# Designing a minibinder for Ruficoccus gamma-glutamylcyclotransferase

Target sequence: MRVFVYGTLKPGGFYWPRYAEGKVTAHQPARTRGLLYHLPAGYPALTEGEGWARGTLLTLKDEAALAGFDELEGYRIGRPPEQNDYQRRKVECEDEHGNSLGPVWAYLMLPEKVREMGGIRIHADTWTGPPV

Starting binder: RVREAFKTFDEEALREILREMGFSEEDIDRIVAYLRKHQEPVFRRMVRLPDEDEEEYFRYLARSVLQQ

Folding the sequences together gives this model.
Amino acid sequence: MRVFVYGTLKPGGFYWPRYAEGKVTAHQPARTRGLLYHLPAGYPALTEGEGWARGTLLTLKDEAALAGFDELEGYRIGRPPEQNDYQRRKVECEDEHGNSLGPVWAYLMLPEKVREMGGIRIHADTWTGPPV
Amino acid sequence: RVREAFKTFDEEALREILREMGFSEEDIDRIVAYLRKHQEPVFRRMVRLPDEDEEEYFRYLARSVLQQ
């Protein structure tokens, strides 16, 4: 189970201790294609599009760890997309050198939900928290 | 305290917490309006924070709302 994370589930993020610590067997810097936004609610969102988002590729211990991420991110298998906060989808991931890491899970938000929540486009490729 | 205010969406409790953090009434109005509009996703994340981080994260969220 491999998941690309780009926000509060990264090492050092607010939710790392409860959801990832002790449940991640390996992690490495990575990036994926997409458009990165900051939500005024205090966390980021990724949409499809021509851009880059840098983050961390996590290798999860088991499916229970993945289910925990789904719970936090407001995704449920089989639930209509408009009822989820994020959609968990496979994305193509690369390491820092541009080498393919293959398809991995990532949490994407529908563009209309990003607009609804007041998303602010991040033109840099990394979410680092709210502006000072 | 923060977690409980979000659990019931106790708007007056949220305002009081923000006052104690030093936000002006004008800023508090803007923060609470955003929280009211987006209750579910914010609540889901707030109640899943470690206890020791909830005030820090709420202050961070408040500043984030005001930065837009």

All structures and binding effects described here are computed, not measured.

## Helix 3 and its surroundings

What happens when the binder takes the mutations Arg44 to Lys and Arg45 to Gln?

Result: Predicted affinity falls sharply, and the starting design remains the baseline, the best so far. In helix 3, Arg44 forms a salt bridge with target Asp85, while Arg45 forms one with target Glu73 and hydrogen-bonds to target Thr8. The candidate has no reliable binding pose, perhaps because neutral glutamine cannot keep the second bridge.

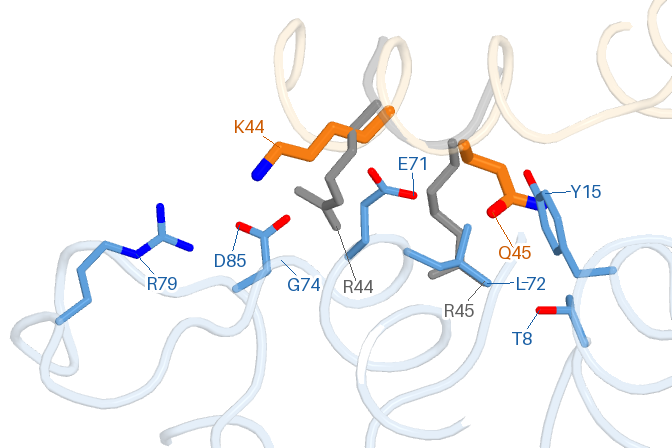
Arg44 to Lys and Arg45 to Gln on the earlier pose near target Thr8, Tyr15 and Asp85, with old side chains gray, new ones orange and target residues blue. Here and below, any dashes link polar atoms that lie close in one sampled model; a bond that most other predictions lack is treated as absent in the text.

What about Val42 to Ile with Arg45 to Lys?

Result: The pair is expected to help and enters the baseline. The larger Ile42 rests against target Ala41, which valine only grazed. Lys45 gives up the bond to target Thr8 but keeps the charge, the Glu73 bridge and packing on Tyr15 and Tyr43, and it bonds to the target's Leu72 backbone. Either mutation could account for the gain.

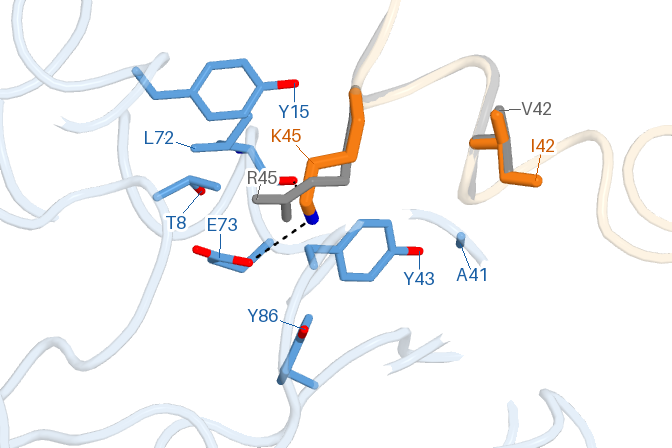
Val42 to Ile and Arg45 to Lys beside target Tyr15, Ala41, Tyr43 and Glu73.

How does the binder respond to Met21 to Gln, Tyr34 to His and Asp53 to Glu?

Result: Predicted affinity rises, and all three carry forward in a shifted pose. Tyr34 touched target Pro40, Ala41 and Met117, whereas His34 packs on Pro40 and bonds to its backbone. In helix 4, Asp53 lay against target Phe14; glutamate, one carbon longer, forms a salt bridge with target Arg18, a plausible source of the gain. Position 21 makes no lasting contact either way.

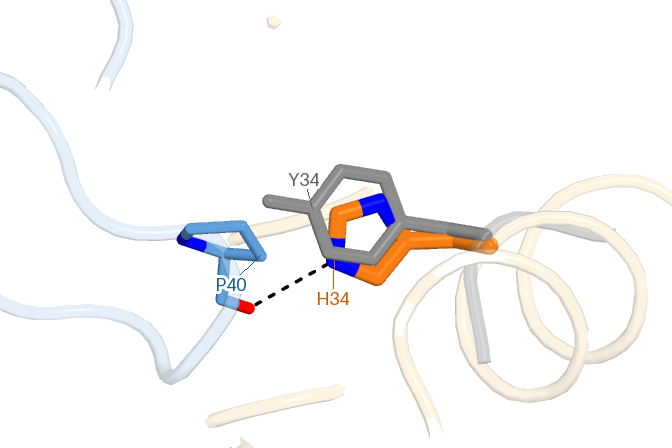
Tyr34 to His beside target Pro40, with the old binder laid onto the new pose.

What follows from Pro41 to Tyr and Arg63 to Gln?

Result: The predicted effect is strongly negative, so the baseline stands. Tyr41 keeps proline's contact with target Met117 and adds target Glu116, but binder Arg44 loses its salt bridge to that glutamate, possibly displaced by the ring. Gln63 only brushes target Pro130 and Pro131, where arginine packed and made a hydrogen bond.

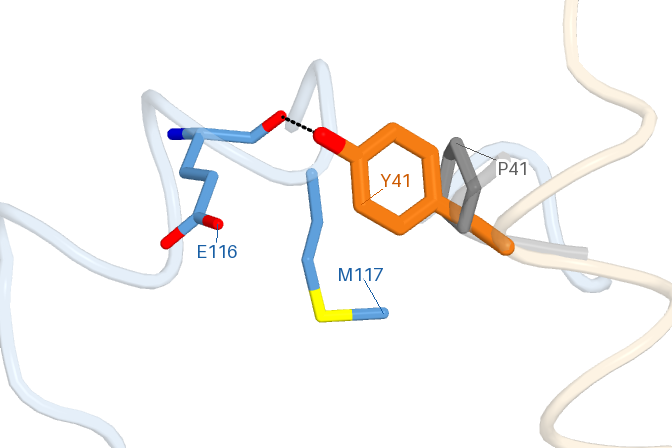
Pro41 to Tyr beside target Glu116 and Met117.

How do Arg48 to Phe, Glu53 to Tyr and Leu61 to Trp fare?

Result: They are expected to hurt badly and are dropped. No dependable pose emerges. Uncharged rings cannot reproduce the salt bridges from Arg48 to target Asp85 and from Glu53 to target Arg18, and tryptophan may be too bulky where Leu61 meets target Ala41.

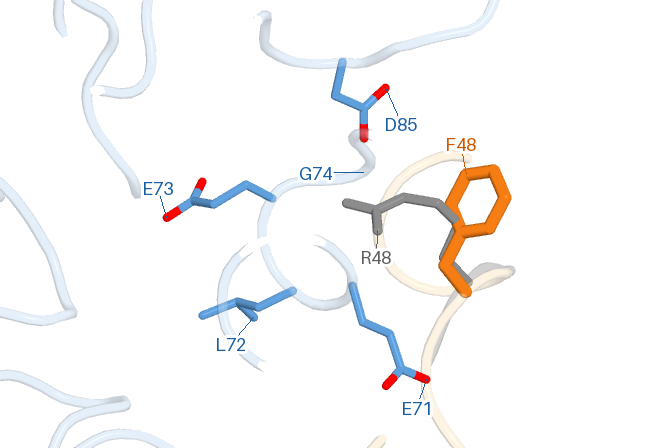
Arg48 to Phe on the earlier pose near target Glu71, Leu72 and Asp85.

## Helix 4 and the target's Pro130 loop

What does Tyr60 to Pro do on its own?

Result: Predicted affinity falls steeply, and Tyr60 stays. Its ring packs against target Phe14, Gly42 and Pro130, and it bonds to the Gly42 backbone. Proline lacks that reach and tends to break helices, and either problem could explain why the candidate cannot be placed with confidence.

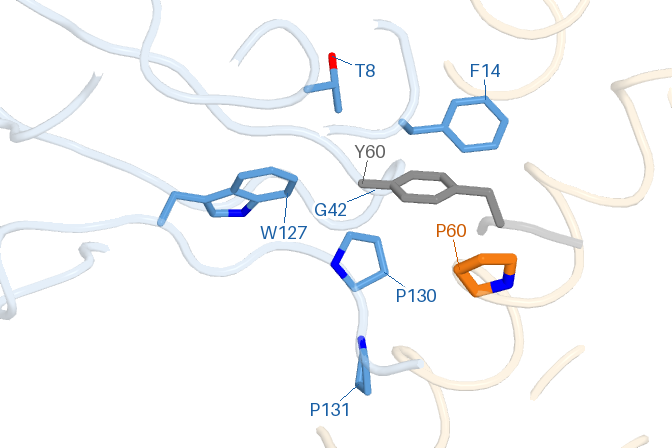
Tyr60 to Pro among target Phe14, Gly42 and Pro130.

What is the effect of Arg63 to Asp with Ser64 to Ile?

Result: The predicted effect is negative, and neither is kept. Arg63 touched target Pro130, Pro131 and Val132, but the short aspartate holds no contact. Ile64 packs on Pro130 as serine did, while binder Tyr60 loses that proline and binder Gln67 loses its bond to the target's Thr128 backbone. The branched side chain may crowd its neighbors.

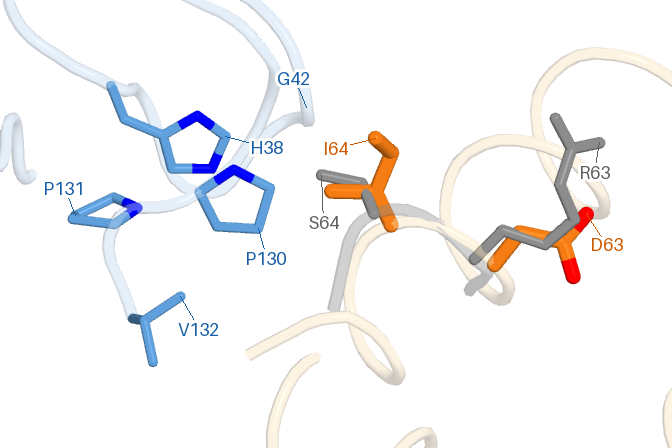
Arg63 to Asp and Ser64 to Ile near target Pro130, Pro131 and Val132.

How does a candidate with Arg48 to Leu, Tyr60 to His and Leu61 to Glu compare?

Result: This set is expected to hurt considerably, leaving the baseline unchanged. No convincing pose is found. Leucine cannot pair with target Asp85, histidine probably falls short of tyrosine's bond to target Gly42, and glutamate brings charge to the nonpolar contact with target Ala41.

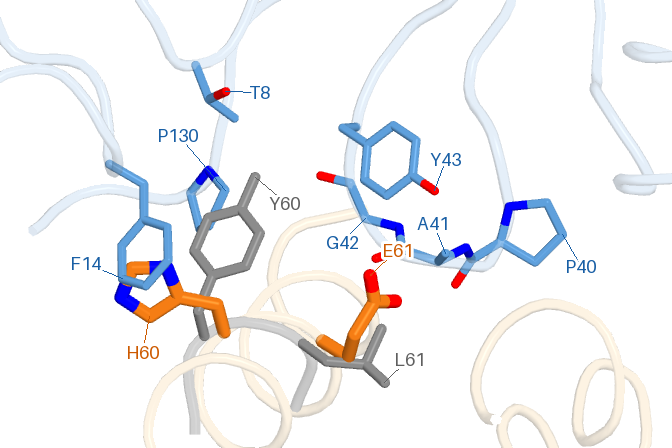
Tyr60 to His and Leu61 to Glu on the earlier pose near target Phe14, Ala41 and Gly42.

What comes of Phe6 to Leu, Gln21 to Met and Ser64 to Phe?

Result: Predicted affinity falls, and the candidate is set aside. Binder positions 6 and 21 have no lasting target contact before or after. Phe64 reaches target His38, Gly42 and Trp127 as well as serine's partner, Pro130. These added contacts do not explain the decline, which could also arise within the binder's fold.

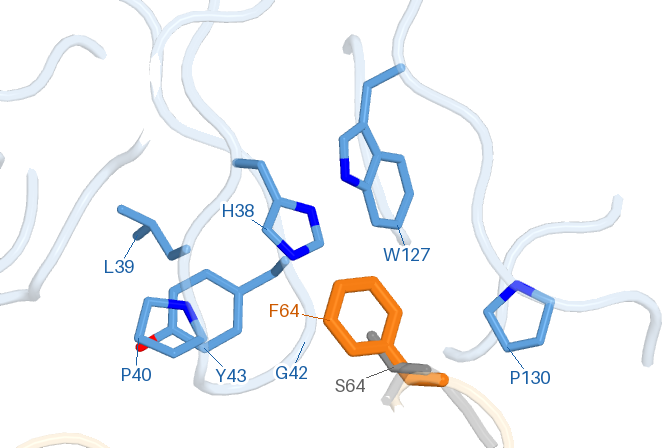
Ser64 to Phe among target His38, Gly42, Trp127 and Pro130.

## Around the target's Tyr15 and Ala41

What happens with Met46 to Phe alone?

Result: The predicted effect is positive, making this the new baseline. Neither residue at this helix 3 position holds a target contact. However, binder Lys45 and Glu53 gain hydrogen bonds to target Tyr15, and binder Ile42 now touches target Pro40. The ring may improve packing within the binder and so position these side chains.

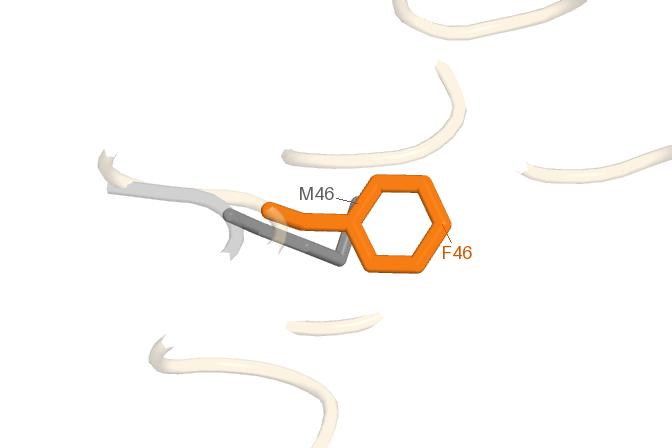
Met46 to Phe, with no target residue close enough to be drawn.

What about Lys45 to Gly, Arg63 to Asn and Gln68 to Arg?

Result: Predicted affinity falls a long way, with no reliable pose, and the baseline holds. Glycine removes the side chain that bonded to target Tyr15 and packed on target Tyr43, and it may loosen helix 3. The other mutations put at risk the bonds from Arg63 to target Pro131 and from Gln68 to target His38.

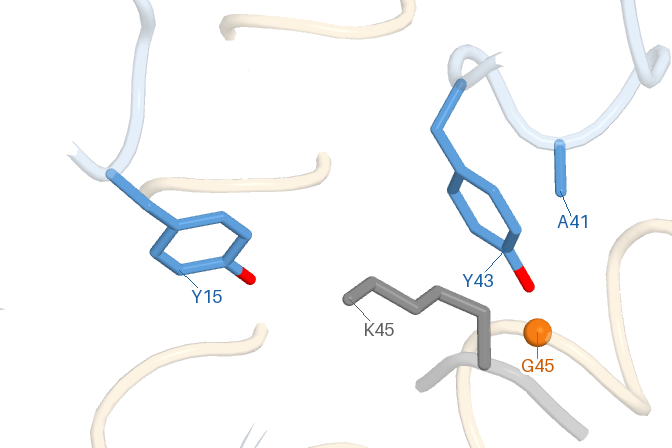
Lys45 to Gly near target Tyr15, Ala41 and Tyr43.

How do Tyr60 to Arg and Leu61 to His affect the complex?

Result: The pair is expected to hurt severely and is discarded. The binder's placement becomes uncertain. Both mutations put more polar side chains against a largely nonpolar surface, where Tyr60 covered target Phe14 and Pro130 and Leu61 covered target Ala41, which probably suits it poorly.

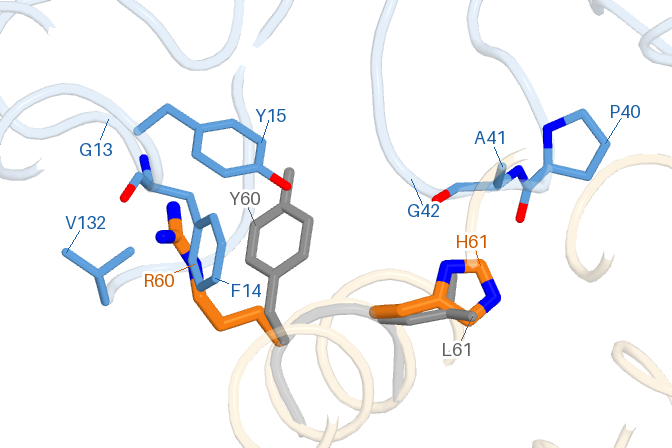
Tyr60 to Arg and Leu61 to His on the earlier pose near target Phe14, Ala41 and Gly42.

What follows from His38 to Gln, Ile42 to Ser and Tyr57 to Phe?

Result: The predicted effect is heavily negative, and none is retained. Binder His38 and Ile42 both lay against target Pro40, and serine offers much less packing surface. Tyr57 packed on target Phe14 and Tyr15 and bonded to the Ala41 backbone. Phenylalanine keeps the ring but lacks the hydroxyl, and no dependable pose remains.

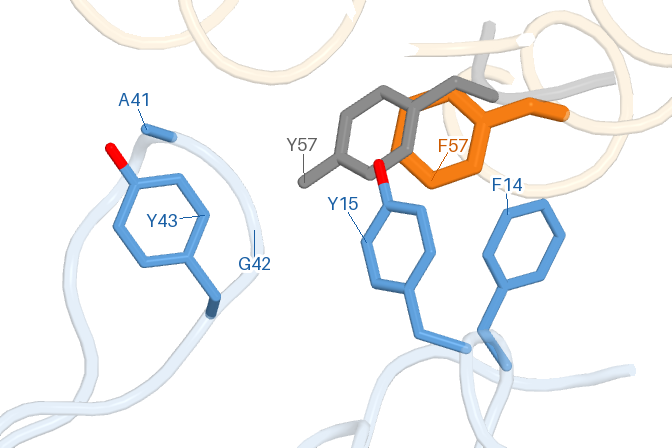
Tyr57 to Phe near target Phe14, Tyr15 and Ala41.

How does Tyr57 to Phe fare alongside Glu53 to Asp and Gln67 to Glu?

Result: Predicted affinity falls sharply, so the baseline stays. Besides the missing hydroxyl, the shorter Asp53 may not reach target Tyr15 and Arg18, and Glu67 lacks the amide that probably donated a hydrogen bond to the target's Thr128 backbone. The pose is too uncertain to check these ideas.

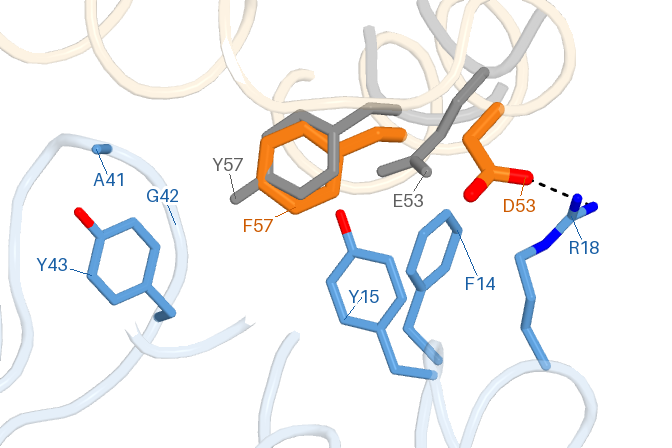
Tyr57 to Phe and Glu53 to Asp near target Phe14, Tyr15, Arg18 and Ala41.

What if Tyr57 to Phe comes with Leu49 to Pro and Gln68 to Ser?

Result: These mutations are expected to hurt greatly and are not kept; again there is no trustworthy pose. Leu49 only grazed target Tyr15, though proline could distort its loop, and serine may miss glutamine's bond to target His38. The repeated declines with Phe57 suggest that the hydroxyl matters, although that mutation is never tested alone.

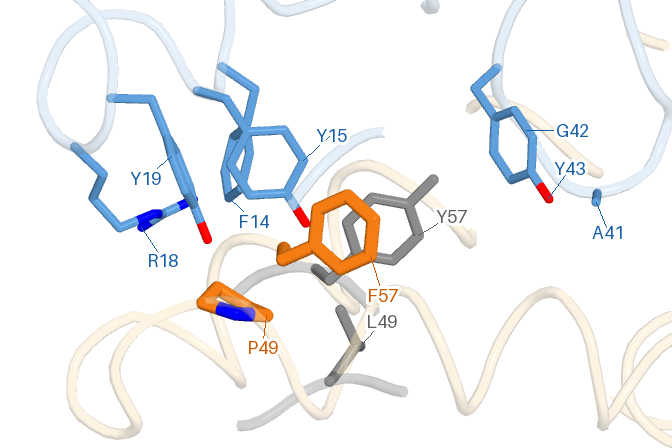
Tyr57 to Phe and Leu49 to Pro near target Phe14, Tyr15 and Ala41.

## Contacts across helices 3 and 4

What do Pro41 to Val, Arg48 to Lys and Arg63 to Asn do together?

Result: Predicted affinity rises, and all three join the baseline. Val41 keeps the contact with target Met117. Lys48 keeps the bridge to target Asp85 but loses the Leu72 backbone bond, while Asn63 stays on target Pro130 without the Pro131 bond. Binder Ile42 also loses its packing. The contacts do not explain the gain, though replacing proline may steady helix 3.

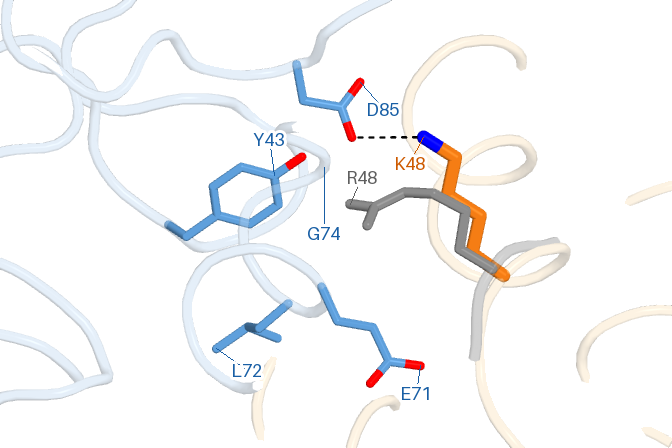
Arg48 to Lys near target Glu71, Leu72 and Asp85.

How does the binder take Lys48 to His, Glu56 to Ile and Ser64 to Leu?

Result: The predicted effect is strongly negative, and the baseline is unchanged. His48, shorter and mostly neutral, loses the bridge to target Asp85. Ile56 touches target Phe14 as glutamate did. Leu64 adds target Gly42 to its Pro130 contact, but binder Tyr60 loses Pro130, perhaps through crowding. Binder Glu53 also separates from target Tyr15.

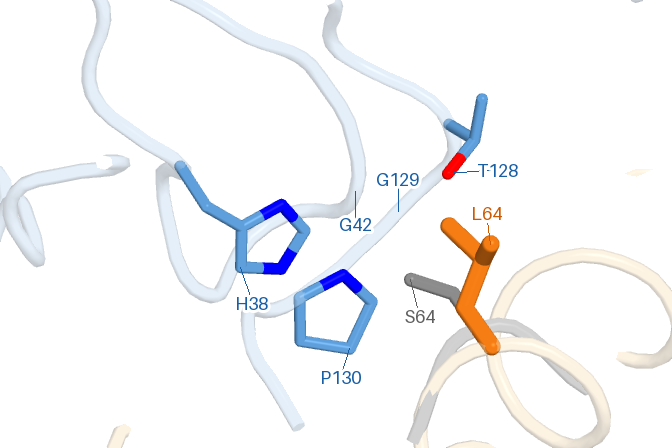
Ser64 to Leu near target His38, Gly42 and Pro130.

What comes of His34 to Met, Lys45 to His and Tyr57 to Asp?

Result: The combination is expected to hurt badly and is dropped, with no reliable pose. Methionine's side chain cannot replace histidine's bond to the target's Pro40 backbone, and His45 may not reach target Tyr15. Aspartate removes the ring that packed on target Phe14 and Tyr15, leaving a charge beside them.

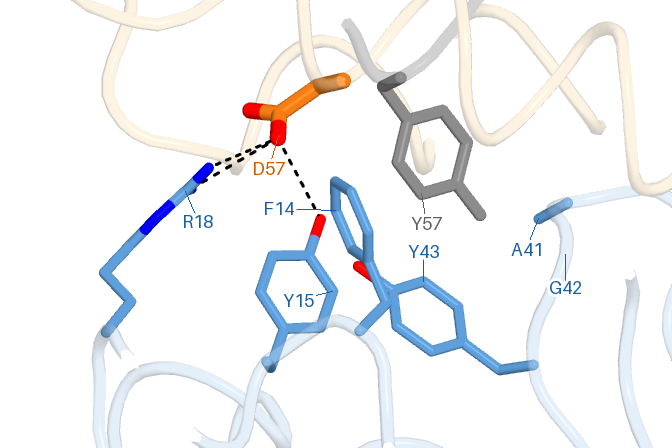
Tyr57 to Asp near target Phe14, Tyr15 and Ala41.

## What the target wants from a binder

The best design is the candidate that introduces Val41, Lys48 and Asn63. It also carries Gln21, His34, Ile42, Lys45, Phe46 and Glu53. Its predicted affinity is far above the starting design's, and its interface is modelled with confidence.

Final binder: RVREAFKTFDEEALREILREQGFSEEDIDRIVAHLRKHQEVIFRKFVKLPDEEEEEYFRYLANSVLQQ

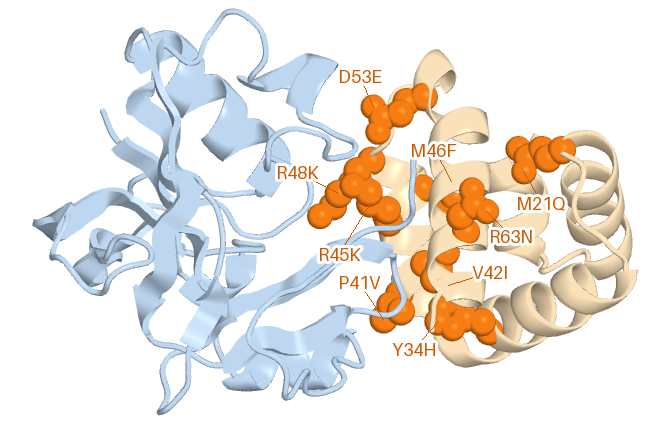
The final complex, with the target pale blue, the binder pale orange and side chains that differ from the start as orange spheres.

The predictions favor tyrosines at binder positions 57 and 60, packing around target Phe14 and bonding to the Ala41 and Gly42 backbone, with nonpolar Leu61 against Ala41. They also favor long, charged side chains: binder Arg44 for target Glu116, Lys48 for Asp85, Glu53 for Arg18, and Lys45 for a hydrogen bond to Tyr15.

At the edges, binder His34 and His38 cover target Pro40, Val41 meets target Met117, and polar Asn63, Ser64 and Gln67 line target Pro130. Binder Phe46 appears to support the interface indirectly.

The predictions argue against removing the charge at 45 or 48, replacing either tyrosine, making 61 polar, or putting bulky groups at 41 or 64. Most of these cautions rest on combined mutations, so they are inferences; only Met46 to Phe and Tyr60 to Pro are tested alone.